Designing a nanobody against an RNA polymerase sigma subunit

A tryptophan set in a helix, with both acidic and basic side chains nearby, is the landmark of this site on an RNA polymerase sigma subunit from Gammaproteobacteria. The binder is a nanobody of 112 residues. All structures and outcomes here are computed, and none has been tested by experiment.

Target sequence: MKIEQVEVLVLAAQEGKRDALELLYRHFFTPMKRYALIRVHQTTTAEDLVQNVWLKVGRRLQFMQDVRVFRSWLYKALRWEIIDWARQQRNANFEELNESSLFTEDLRPEVLDVAPLLAGLKPNEREVIELFYLSELSVNETALVLSIAPGTVKSRLHSAREELRHRYLNEGDKP

Starting nanobody: EVQLVESGGGLVQAGGSLRLSCVASGIDISDMAMAWYRQPPGNERDWVATIYKDILLYADSVKGRFTVSRDNAKNTLYLQMNSLEPEDTATYYCWDDDLFIWGQGTLVTVSS

Backbone model:
Amino acid sequence: MKIEQVEVLVLAAQEGKRDALELLYRHFFTPMKRYALIRVHQTTTAEDLVQNVWLKVGRRLQFMQDVRVFRSWLYKALRWEIIDWARQQRNANFEELNESSLFTEDLRPEVLDVAPLLAGLKPNEREVIELFYLSELSVNETALVLSIAPGTVKSRLHSAREELRHRYLNEGDKP
Amino acid sequence: EVQLVESGGGLVQAGGSLRLSCVASGIDISDMAMAWYRQPPGNERDWVATIYKDILLYADSVKGRFTVSRDNAKNTLYLQMNSLEPEDTATYYCWDDDLFIWGQGTLVTVSS
Repeated sequence: MKIEQVEVLVLAAQEGKRDALELLYRHFFTPMKRYALIRVHQTTTAEDLVQNVWLKVGRRLQFMQDVRVFRSWLYKALRWEIIDWARQQRNANFEELNESSLFTEDLRPEVLDVAPLLAGLKPNEREVIELFYLSELSVNETALVLSIAPGTVKSRLHSAREELRHRYLNEGDKP
Repeated sequence: EVQLVESGGGLVQAGGSLRLSCVASGIDISDMAMAWYRQPPGNERDWVATIYKDILLYADSVKGRFTVSRDNAKNTLYLQMNSLEPEDTATYYCWDDDLFIWGQGTLVTVSS
């Protein structure tokens, strides 16, 4: 689904067209679940968090002034659901909440086909790769989700690409 | 119509304190993630602090000096800034992280 198609569907959903909202949900469910699963490590939990985001979409979409930020808005909302879930886990386990560790934990192989490739990246580089390549967000959209400057997204993408290239070439040299 | 209006900025000596306010209208912000950003002269906007429920997050540059809080009865977000440094000079913006809405900004100037 192209970005222009997303924007048209968001406008239609703001007008109350239920089929537009359902198409958006079906398109984004799998990549959002993948993003959540990396961090919560349980399929049912990841699905519940994504569902919670879409309940918020139903209540808040009419307040969105710029439909071009819809994808960033989805992933930002999902990050807050994950943070809230982690807060509940911390209270149950007497652990301190740390946003950095939530979004910087080691990748689990069953979550991503590319999990071994990403495991060697610095935590802040990994999250940029996940949003930009796996969730297909733009630099500006990724910057909004992560609350960082677009230039920082670009530099982290550059560093991540160089690390992946170096790691892939070294591993590929073995017979 | 949803609006965020900041106030409380001004000129202050290094080592001083200011409290910024952000009053929201048109929406109840009590369940929303709310944040402060700042834009130093000639630079990009930088994240400063976020409040969501009982979760408080701070940029490393302001930890221990700044405190974010809210008063839900007044639908108002606060930033208490202590031990101000000239590097804290910026326009400070309120941001609703659930609606992606900016306030208009309030200027803080910290003189040496």

Residues are numbered sequentially along each chain, without an antibody numbering scheme. Every change is made in the binder, and each variant is built on and compared with the working design, the best one so far.

Variant 1. Tyr52Pro alters a CDR2 residue that rests against the target's Trp80 and Asp84. Under this change, predicted affinity for the target falls sharply. Proline still touches Trp80 but no longer reaches Asp84, and the neighboring binder residue Lys53 loses its salt bridge to that aspartate. The small ring probably covers too little surface, and its constrained backbone may misplace the loop. Tyr52 stays.

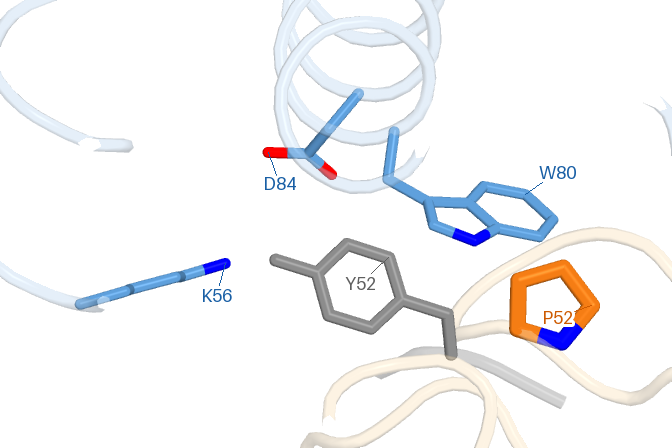
Tyr52Pro beside target Lys56, Trp80 and Asp84, with the old side chain in gray, the new one in orange and target residues in blue. Throughout, dashed lines are the polar contacts of just the one model drawn; the text follows the consensus of the predictions, so the two can differ.

Variant 2. Asp97Ser replaces a CDR3 aspartate that forms a salt bridge with target Lys76 and a hydrogen bond with Trp80. Of the two, the working design and the variant, the better predicted binder is the working design. Serine remains against Lys76 but makes neither bond. A short, neutral hydroxyl appears to be a poor substitute for a carboxylate that can serve both partners, and Asp97 is kept.

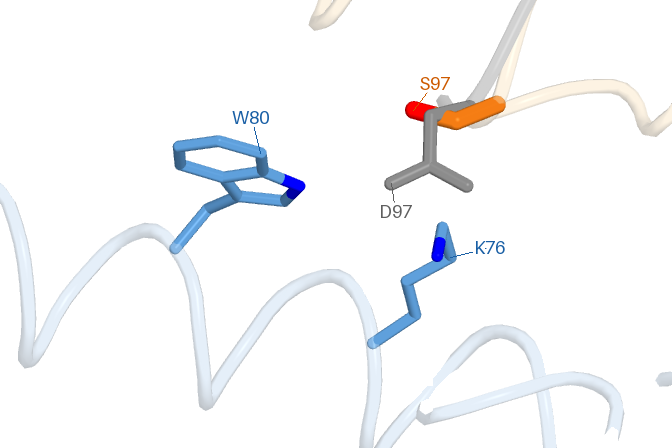
Asp97Ser with target Lys76 and Trp80.

Variant 3. Lys53Gln+Phe100Gln alters two loops. In CDR2, Lys53 pairs with target Asp84; in CDR3, Phe100 nestles among target Val69, Ser72, Trp73, Lys76 and Leu144. The computed verdict is strongly detrimental. Gln53 only grazes Asp84, and Gln100 makes faint contact with the largely nonpolar patch that held the ring. Either the missing charge or the lost packing could be responsible, and neither change is kept.

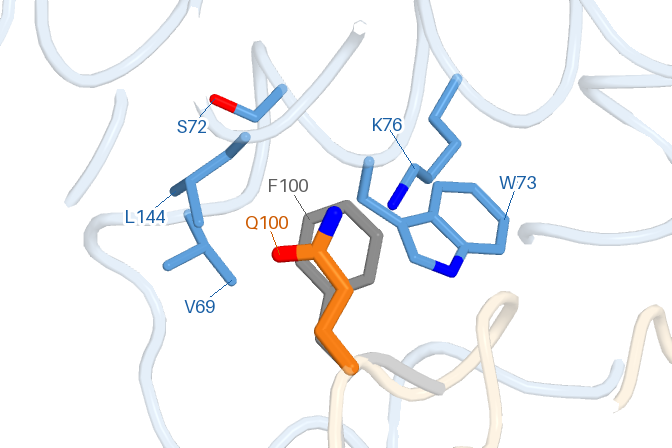
Phe100Gln among target Val69, Ser72, Trp73, Lys76 and Leu144.

Variant 4. Ile101Leu exchanges a CDR3 residue that just brushes Gln65 in a target loop. In summary, the prediction is a neutral change. Leucine brushes Gln65 just as lightly, so moving a methyl branch seems to matter little at the rim of the interface. The working design retains Ile101.

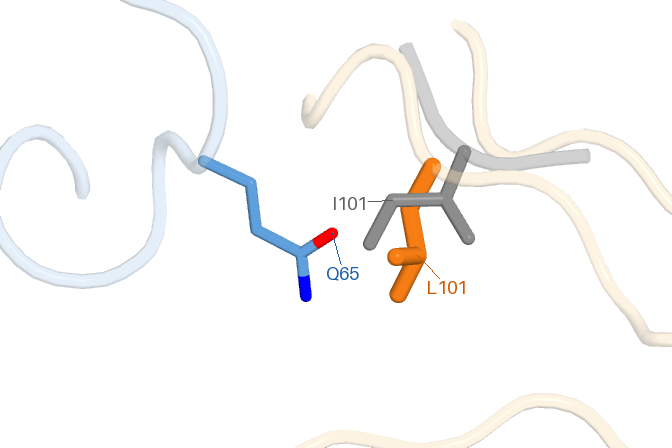
Ile101Leu next to target Gln65.

Variant 5. Asp98Glu lengthens a CDR3 side chain that lies against target Arg60 and forms a salt bridge with it, while the residue's backbone hydrogen-bonds to Trp73. The thing to know about this change is that it strengthens the modelled interaction. Glutamate keeps both bonds, adds a salt bridge to target Lys56 and touches Trp80, while binder Leu99 settles against Trp73. The extra methylene probably gives the acid more reach and more surface for packing. This variant becomes the working design.

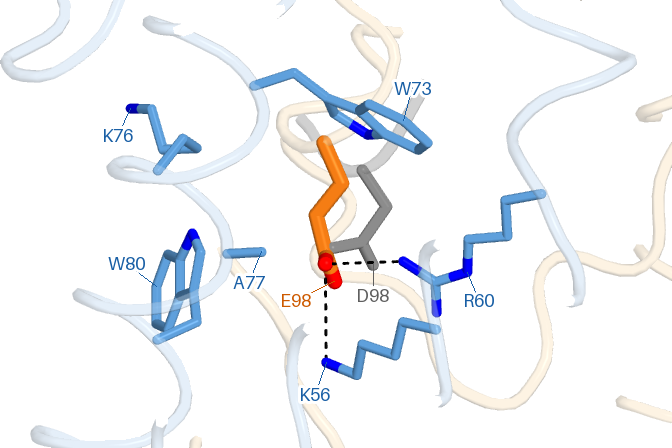
Asp98Glu with target Lys56, Arg60, Trp73, Lys76, Ala77 and Trp80.

Variant 6. Lys53Arg changes the CDR2 partner of target Asp84. Under this change, predicted affinity holds about steady. Arginine bridges to both Asp84 and Glu81, but it also brings its positive charge close to target Lys56, and binder Asp31 loses a salt bridge to Arg59. These gains and costs may cancel. Lys53 stays.

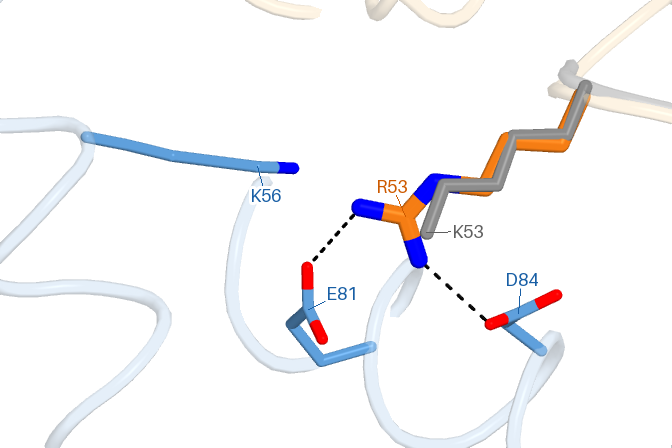
Lys53Arg near target Lys56, Glu81 and Asp84.

Variant 7. Met32Phe+Ala33Pro alters adjacent CDR1 residues, the methionine lying against target Arg60 and the alanine against Trp80. Between the working design and this variant, the prediction favors the variant. Phe32 spreads across Lys56, Arg59 and Arg60, and Pro33 keeps the contact with Trp80. Binder Asp28 gains a salt bridge to Arg59 and a backbone hydrogen bond to Arg60, while Asp31 gives up its bonds to Arg60. An aromatic ring suits the long stems and positive tips of basic side chains, and proline may steady the loop, but their contributions cannot be separated. Both changes join Glu98 in the working design.

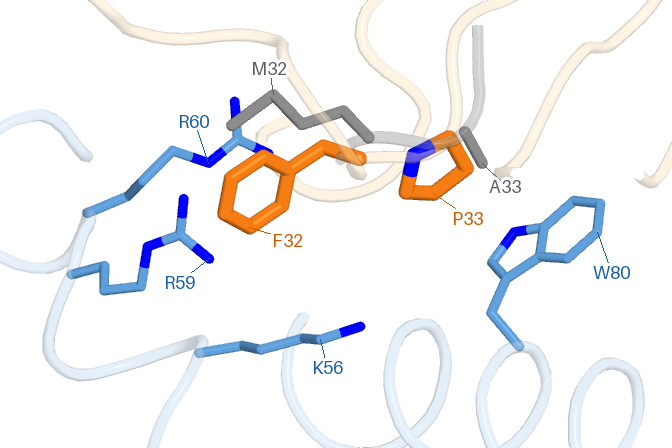
Met32Phe+Ala33Pro against target Lys56, Arg59, Arg60 and Trp80.

Variant 8. Phe32Glu+Asp97Val replaces the ring lying across target Lys56, Arg59 and Arg60, along with the aspartate bonded to Lys76 and Trp80. The computed verdict is heavily unfavorable. Glu32 forms a salt bridge with Arg60 but covers neither Lys56 nor Arg59, and Val97 touches Lys76 without any polar bond. The damage at position 97 resembles that seen with serine, though the loss of the ring may add to it. Both changes are dropped.

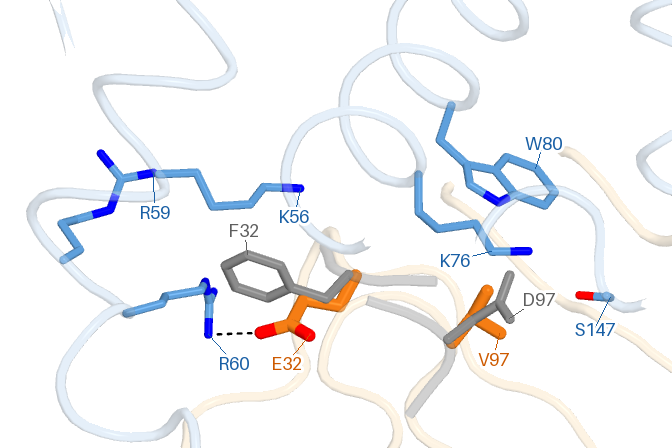
Phe32Glu+Asp97Val with target Lys56, Arg59, Arg60, Lys76, Trp80 and Ser147.

Variant 9. Ile55Val+Asp97Phe shortens a CDR2 residue resting on target Ile83, Asp84 and Arg87, and puts a ring in place of the aspartate that engages Lys76 and Trp80. The predicted result is a large setback. The nanobody cannot be placed on the target with confidence, so there are no new contacts to interpret. A bulky, uncharged residue at 97 is a plausible cause, given the other substitutions there, but valine may contribute. The working design stands.

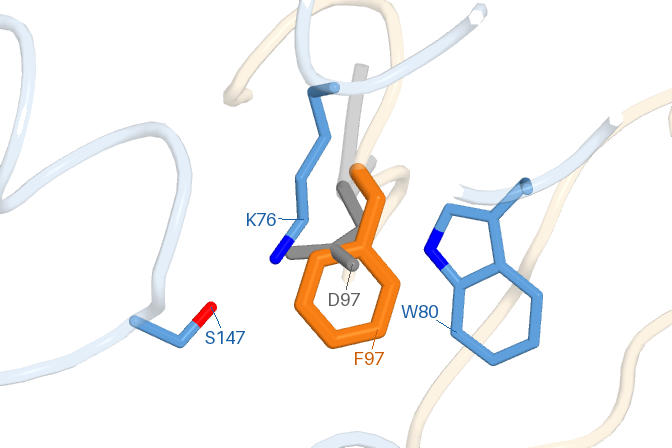
Asp97Phe with target Lys76, Trp80 and Ser147.

Variant 10. Ile27Arg+Glu98Ser changes a CDR1 residue lying against target Arg60 and Phe63, and the CDR3 glutamate, which in the current model rests on Trp73 and Ala77 without its earlier salt bridges. The main point about this pair is that it greatly weakens the modelled interaction. Arg27 sits close to the like charge of Arg60, Ser98 offers only a backbone hydrogen bond to Trp73, and the nanobody shifts on the target. Repulsion and lost packing may both be at work. Neither change is carried forward.

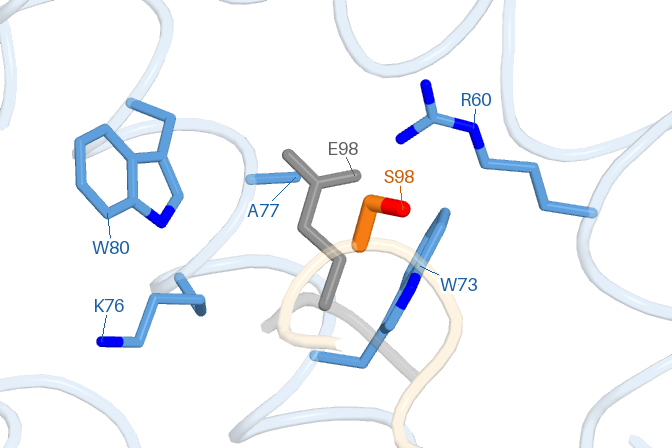
Glu98Ser with target Arg60, Trp73, Lys76, Ala77 and Trp80.

Variant 11. Leu99Ala trims a CDR3 side chain that fits against target Arg60, Met64 and Trp73. With this change, expected affinity goes down. Alanine makes no lasting contact with the target, and the salt bridge from binder Asp28 to Arg59 also disappears. A methyl group is probably too short to fill the space between the methionine and the tryptophan. Leu99 stays.

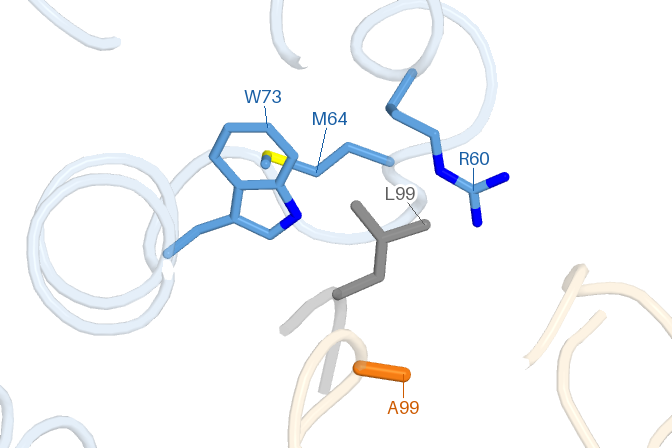
Leu99Ala beside target Arg60, Met64 and Trp73.

Variant 12. Ile27Glu+Ile55Asp puts acids in place of the isoleucines that meet target Arg60 and Phe63 in one case, and Ile83, Asp84 and Arg87 in the other. Of the two designs, the working design is by far the better predicted binder. Glu27 scarcely reaches Phe63, and binder Val2 loses contact with that ring. Asp55 forms a salt bridge with Arg87 but gives up the isoleucine's packing. A nearby arginine, it seems, is not enough to justify trading nonpolar contact for an acid, although the share of each change is unknown. Both isoleucines remain.

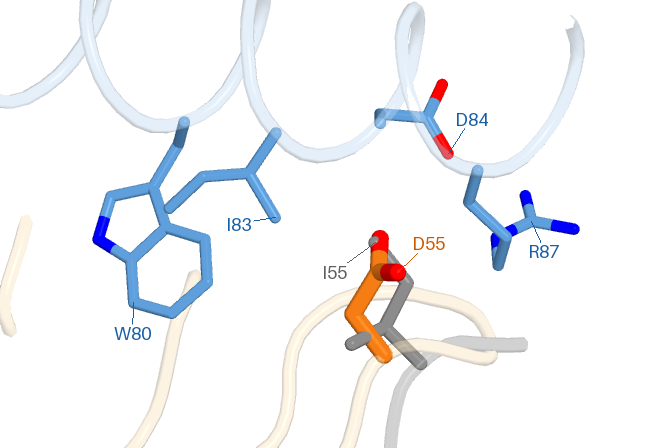
Ile55Asp with target Trp80, Ile83, Asp84 and Arg87.

Variant 13. Lys53Arg+Asp96Leu revisits the partner of target Asp84 and removes a CDR3 salt bridge to Arg60. The computed verdict is that the pair is of little consequence. Arg53 again bridges to Glu81 and Asp84 while approaching Lys56, and Leu96 finds no stable contact. Binder Asp31 and Glu98 now pair with Arg60, which may explain why Asp96 can be spared. The working design is left as it was.

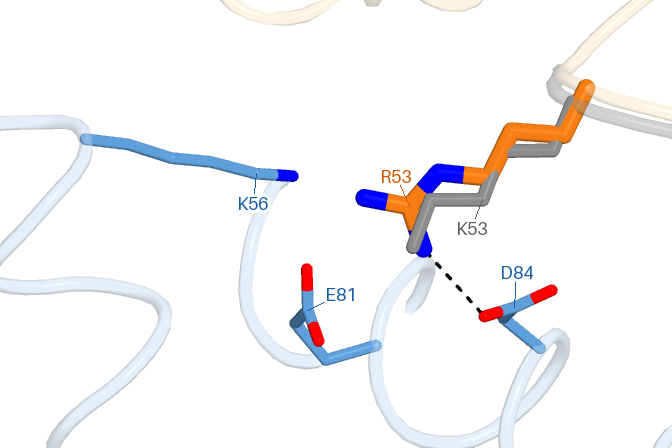
Lys53Arg with target Lys56, Glu81 and Asp84.

Variant 14. Gly26Glu+Leu57Trp enlarges a CDR1 residue that skims target Phe63 and a CDR2 residue that skims Trp80. Overall, the predicted change is neutral. Glu26 remains peripheral, while Trp57 lies against target Trp80, Ile83 and Leu102. Binder Ile55 meanwhile loses its hold on Ile83 and Asp84, so the larger ring may simply exchange one patch of contact for another. Neither change is adopted.

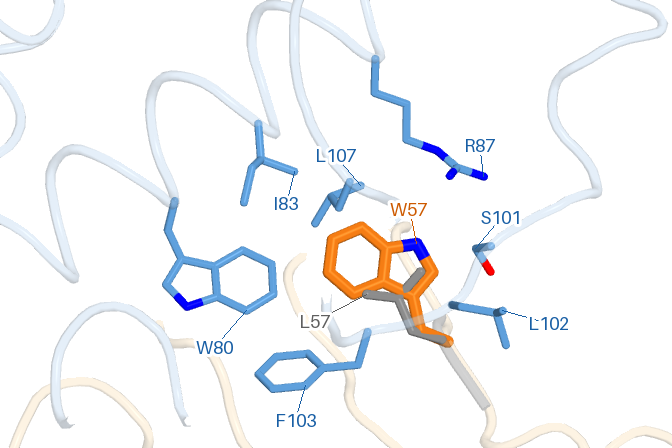
Leu57Trp with target Trp80, Ile83, Arg87, Ser101, Leu102, Phe103 and Leu107.

Variant 15. Phe32Arg replaces the CDR1 ring that spans target Lys56, Arg59 and Arg60. What matters about this change is that it severely weakens the predicted interaction. Arg32 lands near the positive charge of Arg60, the nanobody shifts, and binder Ile27 and Asp28 lose contacts with the target. Repulsion in this basic cluster, together with the loss of the ring's packing, is the likely cause. Phe32 is retained.

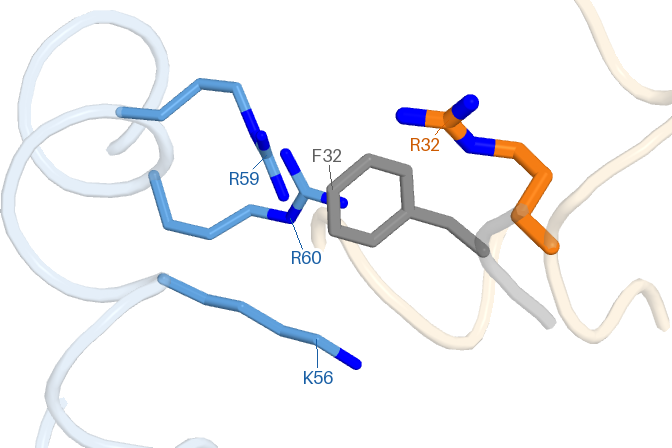
Phe32Arg facing target Lys56, Arg59 and Arg60.

The best design overall is variant 7, which carries Met32Phe+Ala33Pro+Asp98Glu. It is predicted to bind far better than the starting nanobody, and its interface is modelled with confidence.

Final nanobody: EVQLVESGGGLVQAGGSLRLSCVASGIDISDFPMAWYRQPPGNERDWVATIYKDILLYADSVKGRFTVSRDNAKNTLYLQMNSLEPEDTATYYCWDDELFIWGQGTLVTVSS

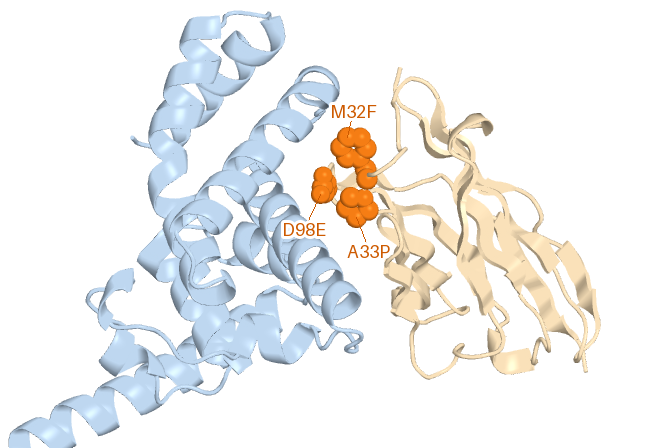
The final complex, with the target in pale blue, the binder in pale orange and the side chains that differ from the start as orange spheres.

The predictions favor a binder that surrounds target Trp80, with Pro33 and the aromatic Tyr52 against the ring and a carboxylate at 97 bonded to both it and Lys76. Around target Trp73, they favor glutamate over aspartate at 98 and a nonpolar side chain of leucine's size at 99. Across the basic cluster of Lys56, Arg59 and Arg60, the preferred residue is Phe32. Changes made only in pairs also suggest keeping the ring of Phe100, nonpolar side chains at 27 and 55, and a positive charge at 53 facing target Asp84, where lysine and arginine serve about equally.

Binder positions 26, 57, 96 and 101 appear tolerant of the changes tried. The models argue against proline at 52, an uncharged residue at 97, a trimmed side chain at 99 and a positive charge directed at target Arg60. They also caution against buying a salt bridge at the cost of broad nonpolar contact.